User: How does this starting design, a 64-residue minibinder, sit on its target, the 3-deoxy-D-manno-octulosonate 8-phosphate phosphatase KdsC from Acidobacteriota?

Target: MSRAVSIETKAAGIKLVLFDVDGVLTDGRVLVHSDGTESKHFSIRDGIAMVWAQRAGIRVGLLSARNSPTTLYRAQQLGVGLVHQGVSSKLATYRQILAELSLNDASVAYMGDDIVDLAVLARAGLSAAPADAVPEVRSRVDWVSRSPAGAGAARELLETILRAQALWDKVIAGYLNEPGALEPTAPMP

Starting design: SKEEFRKLAESQFKSVYRFKKEGNPAFAKQLKQTKEFLYREAKKYGVTKEEADKMLEEFEKKFG

The two are predicted to dock like this:
Amino acid sequence: MSRAVSIETKAAGIKLVLFDVDGVLTDGRVLVHSDGTESKHFSIRDGIAMVWAQRAGIRVGLLSARNSPTTLYRAQQLGVGLVHQGVSSKLATYRQILAELSLNDASVAYMGDDIVDLAVLARAGLSAAPADAVPEVRSRVDWVSRSPAGAGAARELLETILRAQALWDKVIAGYLNEPGALEPTAPMP
Amino acid sequence: SKEEFRKLAESQFKSVYRFKKEGNPAFAKQLKQTKEFLYREAKKYGVTKEEADKMLEEFEKKFG
Repeated sequence: MSRAVSIETKAAGIKLVLFDVDGVLTDGRVLVHSDGTESKHFSIRDGIAMVWAQRAGIRVGLLSARNSPTTLYRAQQLGVGLVHQGVSSKLATYRQILAELSLNDASVAYMGDDIVDLAVLARAGLSAAPADAVPEVRSRVDWVSRSPAGAGAARELLETILRAQALWDKVIAGYLNEPGALEPTAPMP
Repeated sequence: SKEEFRKLAESQFKSVYRFKKEGNPAFAKQLKQTKEFLYREAKKYGVTKEEADKMLEEFEKKFG
């Protein structure tokens, strides 16, 4: 007898969220400069959600086939220390990460957008894709965001996980309980 | 733990010095940013500045 496991149930067990970078945290475009450097656009809203997840005790990591100084710096800005770039096999690296952290597949969420991600998506306990991922990925994952890559897709996944673990209200309360948040405002200088 | 920080620092230095090996013009700036990041993270792992200094020197020798 077939047993469908809800997104809420899968999300409730997640201890690590791994993201592909290009086409997930970015819109998949790279500005290439003639001096050999690159630029990428990252979403502020995705970034703060990664900070919230980490503060709530959920680990966040990046897993990328590309090797990019810009990605490393962005991860450092967000306090994301788990960064694997320039990997030749995403599946092999995924398995190494899980072994190092003593995690099983069921406790890992992975968001990817393209064919290179399929092997990891097939193993992750919660597989996810942004709205504009390729059809072959979107049709095979547990969850597809409403927002496109680099424009809220990662945030939606992280909010889904935080809600499923009853951690979202704590995030909200943290901002409402800041000193002065509920007091009358004084004019700014 | 201190062992977790040591693994983080090693991984970060390996990544940064790979940029040097590849001739990436961002290497020097990224190394500075990576050291700043690691000193910030050291506090979270209970690693003193002196302990972090020793680890980073070790990894500069290993990967530099």

Advisor: It lays two helices across the target's Pro69, Leu72, Tyr73 and Gln76 and the neighbouring loops. From the binder's first helix, Phe19 rests against the target's Asn67, Ser68, Pro69 and Leu72. The binder's Gln12, with Gln30 and Thr34 of the second helix, hydrogen-bonds to target Gln76. All structures and outcomes here are computed, with nothing measured experimentally.

User: With that as the working design, what if binder valine 16 goes to phenylalanine and phenylalanine 37 to tyrosine?

Advisor: Val16, in the first helix, grazes target Leu72; Phe37, in the second, lies against target Gln76, Gly79 and Gly81. The modelled interface deteriorates sharply, leaving no reliable placement. The larger side chains may crowd the site, but neither can be blamed individually.

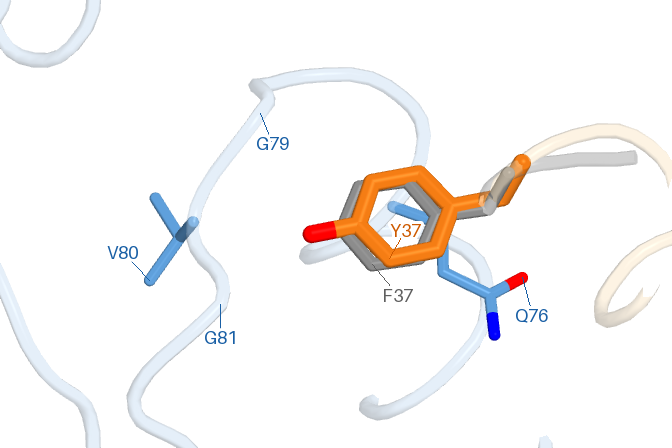
Phenylalanine 37 to tyrosine, with the old side chain gray, the new one orange, and target Gln76, Gly79, Val80 and Gly81 blue. Throughout, dashed lines are the polar contacts of just the one model drawn; only those that persist from model to model count as bonds in the text.

User: What about glutamine 30 to arginine, again with phenylalanine 37 to tyrosine?

Advisor: Gln30 touches target Leu72 while bonding to Gln76, and Phe37 covers the glycine-containing loop. This step brings a large deterioration of the modelled interface. The binder's position becomes uncertain. Tyr37 is a suspect, being common to both steps, but neither isolates it.

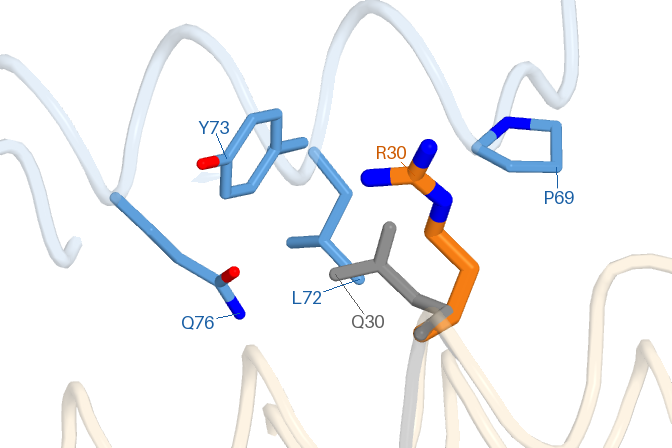
Glutamine 30 to arginine, overlaid on the earlier pose beside target Leu72 and Gln76.

User: And arginine 18 to asparagine with glutamate 22 to tyrosine?

Advisor: In the first helix, Arg18 touches target Asn67 and hydrogen-bonds to the backbone of Gln85 and Gly86, while Glu22 bonds to target Asn67. The modelled interface deteriorates greatly. Asn18 only skims the target, Tyr22 finds no lasting partner, and binder Pro25 leaves target Thr37. Losing the polar links probably matters.

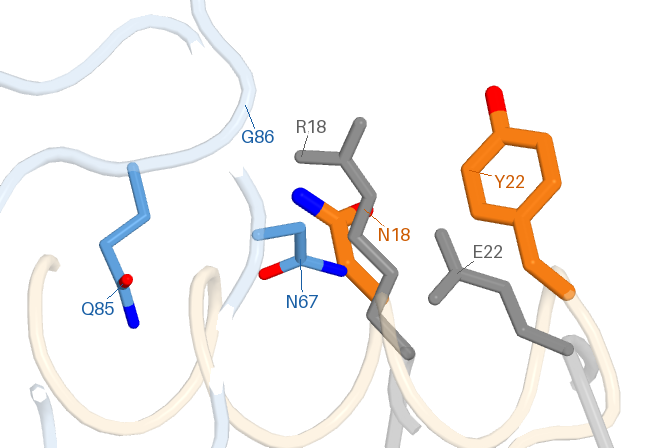
Arginine 18 to asparagine and glutamate 22 to tyrosine, near target Asn67, Gln85 and Gly86.

User: How do valine 16 to isoleucine and phenylalanine 19 to tyrosine fare?

Advisor: Val16 hardly reaches target Leu72, whereas Phe19 sits against it and Asn67 through Pro69. With both mutations, the modelled interface deteriorates. Ile16 stays marginal. Tyr19 hydrogen-bonds to target Gln85 and the Ser68 backbone but leaves Leu72, so the new bonds may not repay the lost hydrophobic contact.

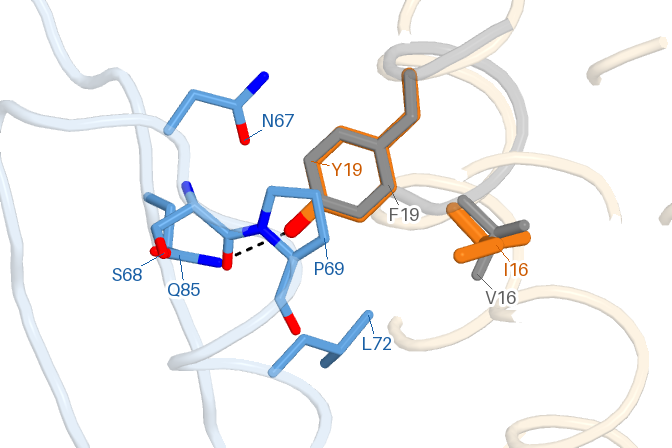
Phenylalanine 19 to tyrosine and valine 16 to isoleucine, with target Ser68, Leu72 and Gln85.

User: Suppose glutamine 33 goes to methionine and phenylalanine 37 to glutamine.

Advisor: Gln33, in the second helix, leans on target Tyr73, and Phe37 spans target Gln76, Gly79 and Gly81. The modelled interface deteriorates. Met33 keeps its partner, but Gln37 loses both glycines, and gains by binder Ser11 and Gln12 do not compensate. A flat ring probably covers exposed glycine backbone better, though the mutations cannot be separated.

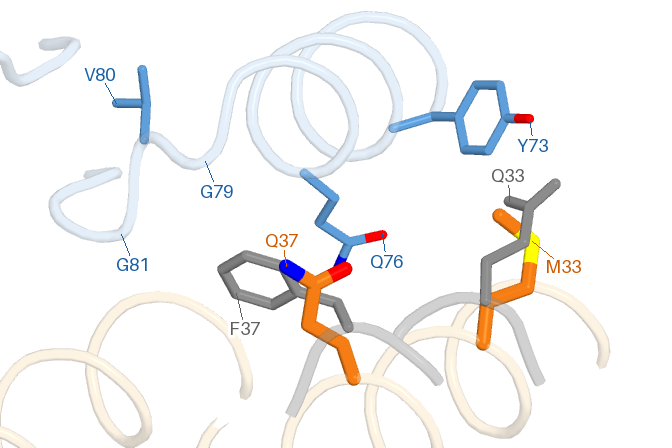
Phenylalanine 37 to glutamine and glutamine 33 to methionine, with target Tyr73, Gln76, Gly79 and Gly81.

User: What follows from leucine 8 to valine plus asparagine 24 to alanine?

Advisor: Leu8, in the first helix, meets target Gly81; Asn24, in the connecting loop, meets target Pro69. Here the modelled interface deteriorates severely. No dependable arrangement emerges, so contacts cannot show which shortened side chain matters.

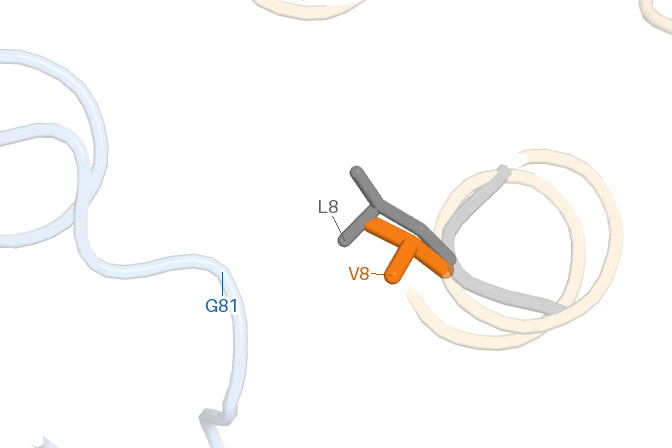
Leucine 8 to valine, superimposed on the earlier pose near target Gly81.

User: And serine 15 to asparagine with glutamine 33 to tryptophan?

Advisor: Ser15, in the first helix, brushes target Leu72, and Gln33 contacts target Tyr73. The result is a steep deterioration in the modelled interface. The binder cannot be placed with confidence; excess bulk at either position is one possible cause.

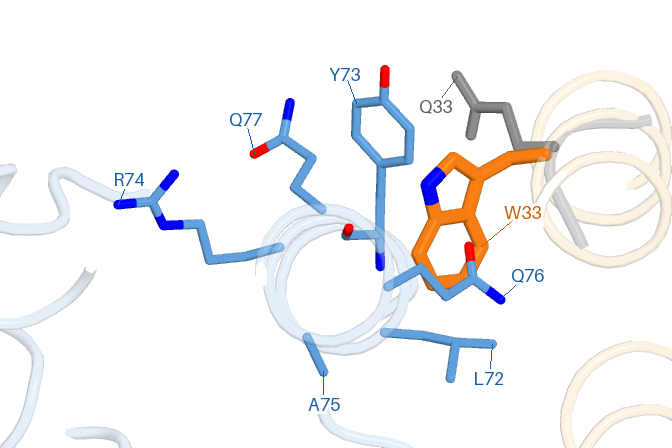
Glutamine 33 to tryptophan, overlaid on the earlier pose beside target Leu72 through Gln77.

User: What does phenylalanine 19 to tryptophan do alone?

Advisor: Phe19 nestles among target Asn67, Ser68, Pro69 and Leu72. On replacing it, the modelled interface deteriorates. Trp19 keeps those partners and adds a hydrogen bond to target Asn67, so the contacts do not explain the result. The site may simply fit a plain phenyl ring better.

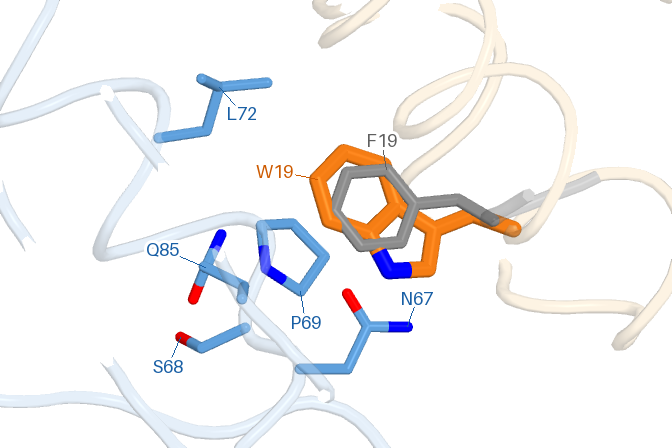
Phenylalanine 19 to tryptophan, among target Asn67, Ser68, Pro69 and Leu72.

User: How about asparagine 24 to serine?

Advisor: Asn24 touches target Pro69 from the binder's loop. The modelled interface deteriorates sharply, and no trustworthy placement remains. Asparagine often supports tight turns, so it may help orient the helices, which would also fit the step containing Ala24.

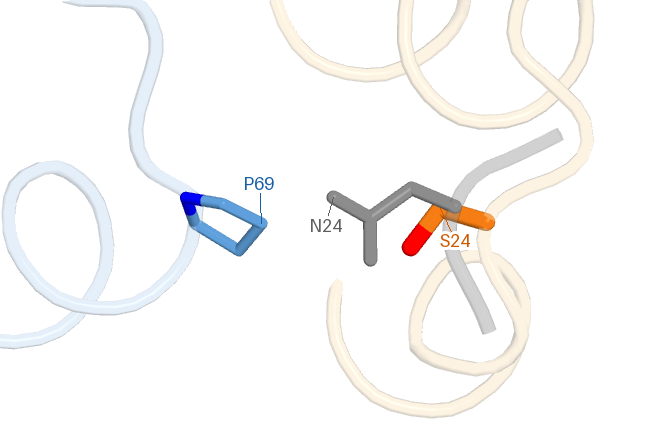
Asparagine 24 to serine, set onto the earlier pose by target Pro69.

User: What happens with glutamine 30 to histidine?

Advisor: Gln30 contacts target Leu72 and hydrogen-bonds to Gln76. This mutation makes the modelled interface deteriorate. His30 touches target Pro69 instead, while binder Pro25 and Ala26 lose their contacts. The rigid ring probably cannot follow glutamine's path across the surface.

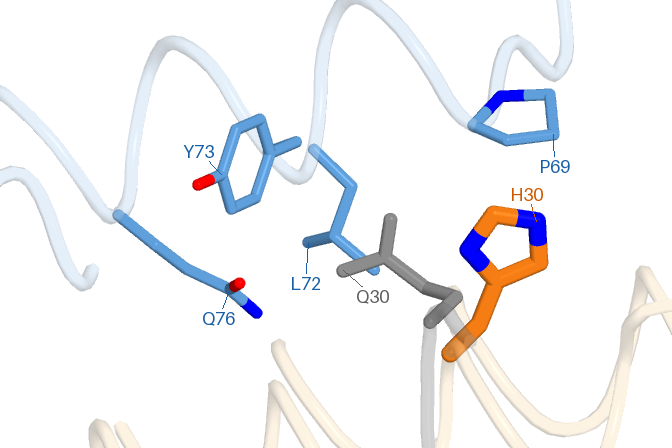
Glutamine 30 to histidine, facing target Pro69, Leu72, Tyr73 and Gln76.

User: And glutamate 22 to isoleucine?

Advisor: Glu22, late in the first helix, hydrogen-bonds to target Asn67. The modelled interface deteriorates heavily, with the binder's location unresolved. Isoleucine's side chain cannot make that bond, and tyrosine did not keep it either, suggesting a preference for a flexible polar residue.

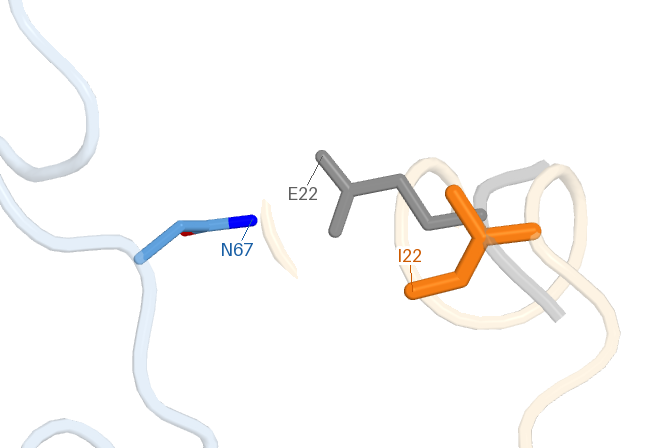
Glutamate 22 to isoleucine, superimposed on the earlier pose near target Asn67.

User: What about glutamine 30 to aspartate?

Advisor: Gln30 reaches target Leu72 and Gln76. A large deterioration of the modelled interface follows. The binder shifts, Asp30 only grazes target Pro69, and binder Ala26 loses that proline. Aspartate is probably too short, and its charge ill suited to this largely nonpolar patch.

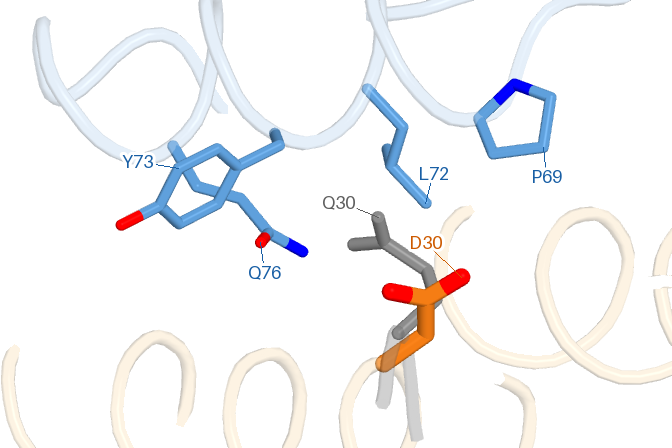
Glutamine 30 to aspartate, with target Pro69, Leu72, Tyr73 and Gln76.

User: How does leucine 8 to glutamate fare?

Advisor: Leu8 touches target Gly81. The modelled interface improves, and Glu8 enters the working design. It reaches target Leu82 as well as Gly81, while binder Gln12 gains contact with target Leu72. No salt bridge appears, so the benefit may come from reach more than charge.

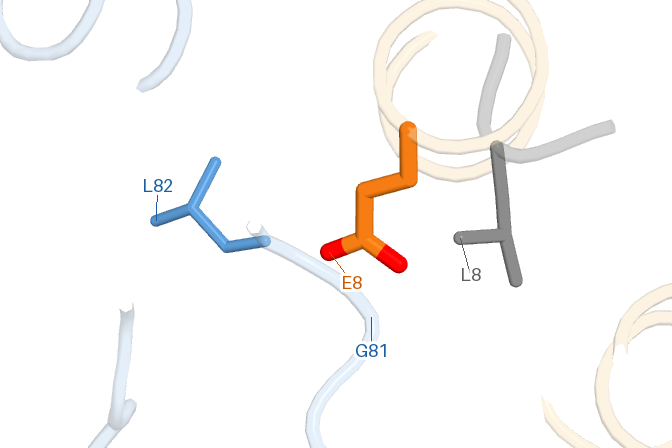
Leucine 8 to glutamate, beside target Gly81 and Leu82.

User: And glutamine 30 to methionine?

Advisor: Gln30 still touches target Leu72 and bonds to Gln76. With this step the modelled interface improves, so Met30 is carried forward alongside Glu8. It gives up the hydrogen bond but lies across target Pro69, Leu72 and Tyr73. A flexible, uncharged, hydrophobic chain probably fits this patch in a way that histidine, aspartate and arginine do not.

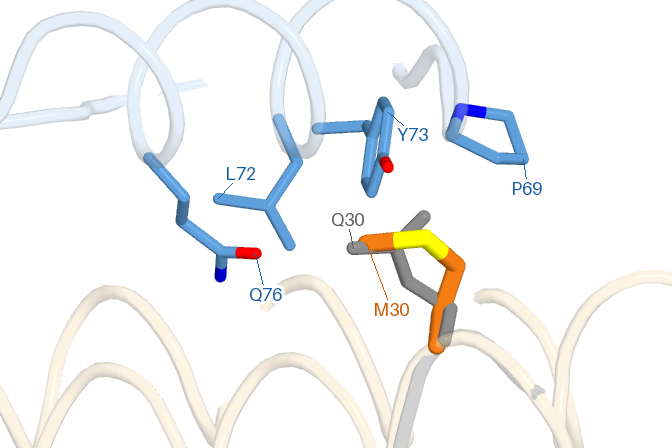
Glutamine 30 to methionine, facing target Pro69, Leu72, Tyr73 and Gln76.

User: What if serine 15 goes to threonine and glutamine 33 to asparagine?

Advisor: In the working design, Ser15 now hydrogen-bonds to target Asn67 and Gln85, and Gln33 rests on target Tyr73. The modelled interface deteriorates greatly. Asn33 keeps its partner, but Thr15 trades the bonds for contact with target Leu72. Binder Gln12 loses that leucine, and binder Glu4 loses target Leu101. Threonine's methyl may misdirect its hydroxyl, although Asn33 could contribute too.

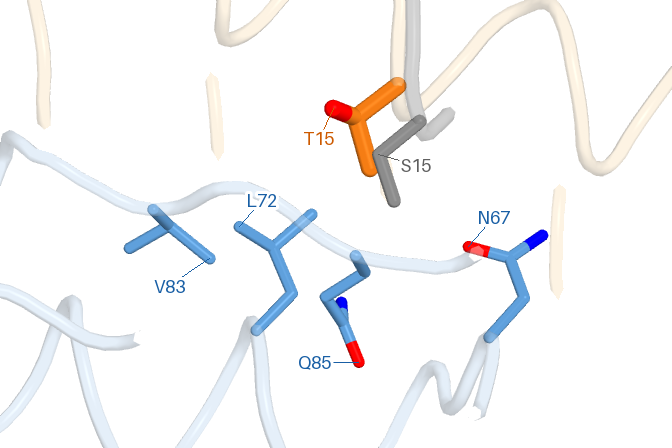
Serine 15 to threonine, among target Asn67, Leu72, Val83 and Gln85.

User: And serine 15 to alanine by itself?

Advisor: Ser15 links target Asn67 and Gln85. The modelled interface deteriorates. Ala15 makes only glancing contacts, and binder Gln12 again leaves target Leu72. Together with the asparagine and threonine steps, this suggests the position needs both a hydroxyl and very little bulk.

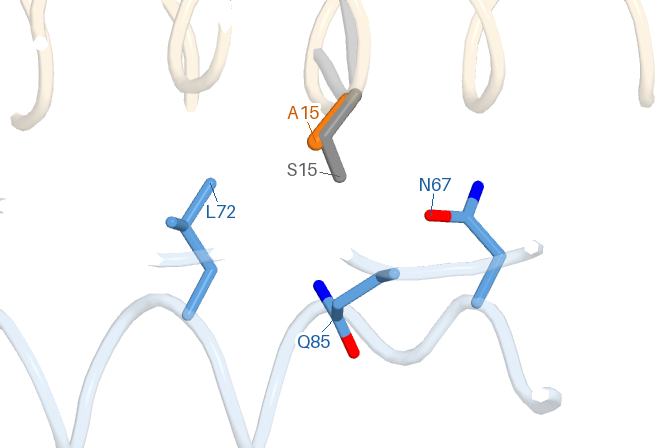
Serine 15 to alanine, near target Asn67, Leu72 and Gln85.

User: What about lysine 7 to phenylalanine with arginine 18 to glutamine?

Advisor: Both lie in the first helix, Lys7 against target Glu100 and Arg18 now against just Asn67. The modelled interface improves, and both mutations join the working design. Phe7 settles among target Leu82, His84, Gln96, Ile97 and Glu100. Gln18 keeps its partner, and binder Gln33 gains a hydrogen bond to target Gln76. The ring's broad packing is a plausible cause, but neither mutation is examined alone.

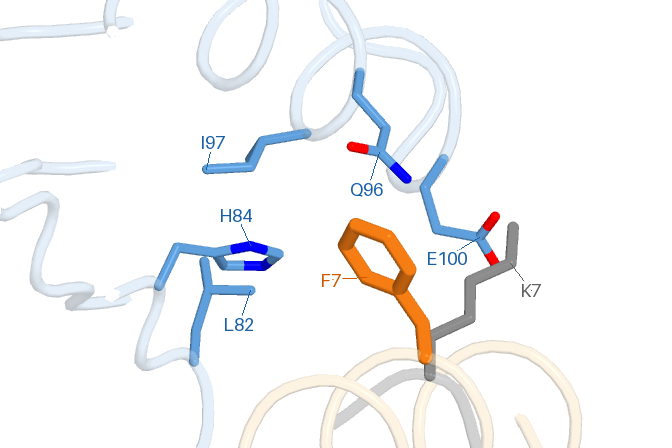
Lysine 7 to phenylalanine, with target Leu82, His84, Gln96, Ile97 and Glu100.

User: Which design comes out best overall?

Advisor: The one carrying Phe7, Glu8, Gln18 and Met30. Its modelled interface is much improved over the start and is predicted with confidence.

Final design: SKEEFRFEAESQFKSVYQFKKEGNPAFAKMLKQTKEFLYREAKKYGVTKEEADKMLEEFEKKFG

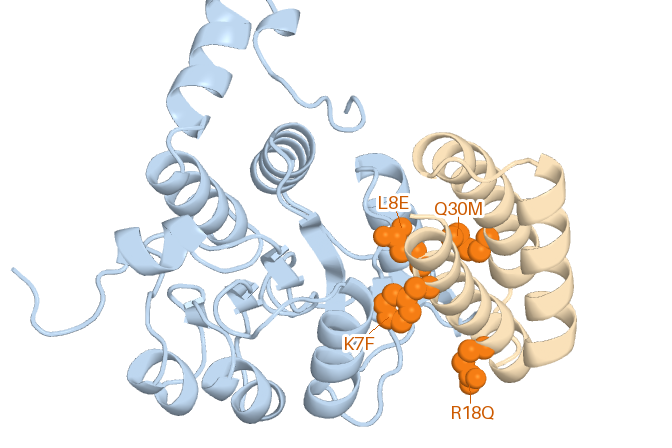
The whole final complex, with the target pale blue, the binder pale orange, and side chains that differ from the start as orange spheres.

User: So what does this target want from a binder?

Advisor: The predictions favor well-fitted hydrophobic side chains around the target's Pro69 and Leu72, namely phenylalanine at binder position 19 and methionine at 30. On the flanks, they favor Phe37 over target Gly79 and Gly81, and Phe7 by target Leu82, His84 and Ile97, although both rest on paired mutations. At binder position 8, glutamate is preferred to leucine against the target's Gly81 and Leu82.

They also favor polar partners around this packing. Binder Ser15 bonds to target Asn67 and Gln85, binder Ser11 to target His84 and the Val83 backbone, and binder Gln12, Gln33 and Thr34 to target Gln76. Binder Glu4 forms a salt bridge with target Arg59.

In the binder, the predictions disfavor larger rings at 19, histidine or aspartate at 30, and enlarging Ser15 or removing its hydroxyl. They also argue for keeping Glu22 and Asn24: neither is among the final contacts, yet replacing either in the starting design greatly damages the modelled interface. As positions 19 and 30 suggest, an extra hydrogen bond can be worth less here than a side chain that fits.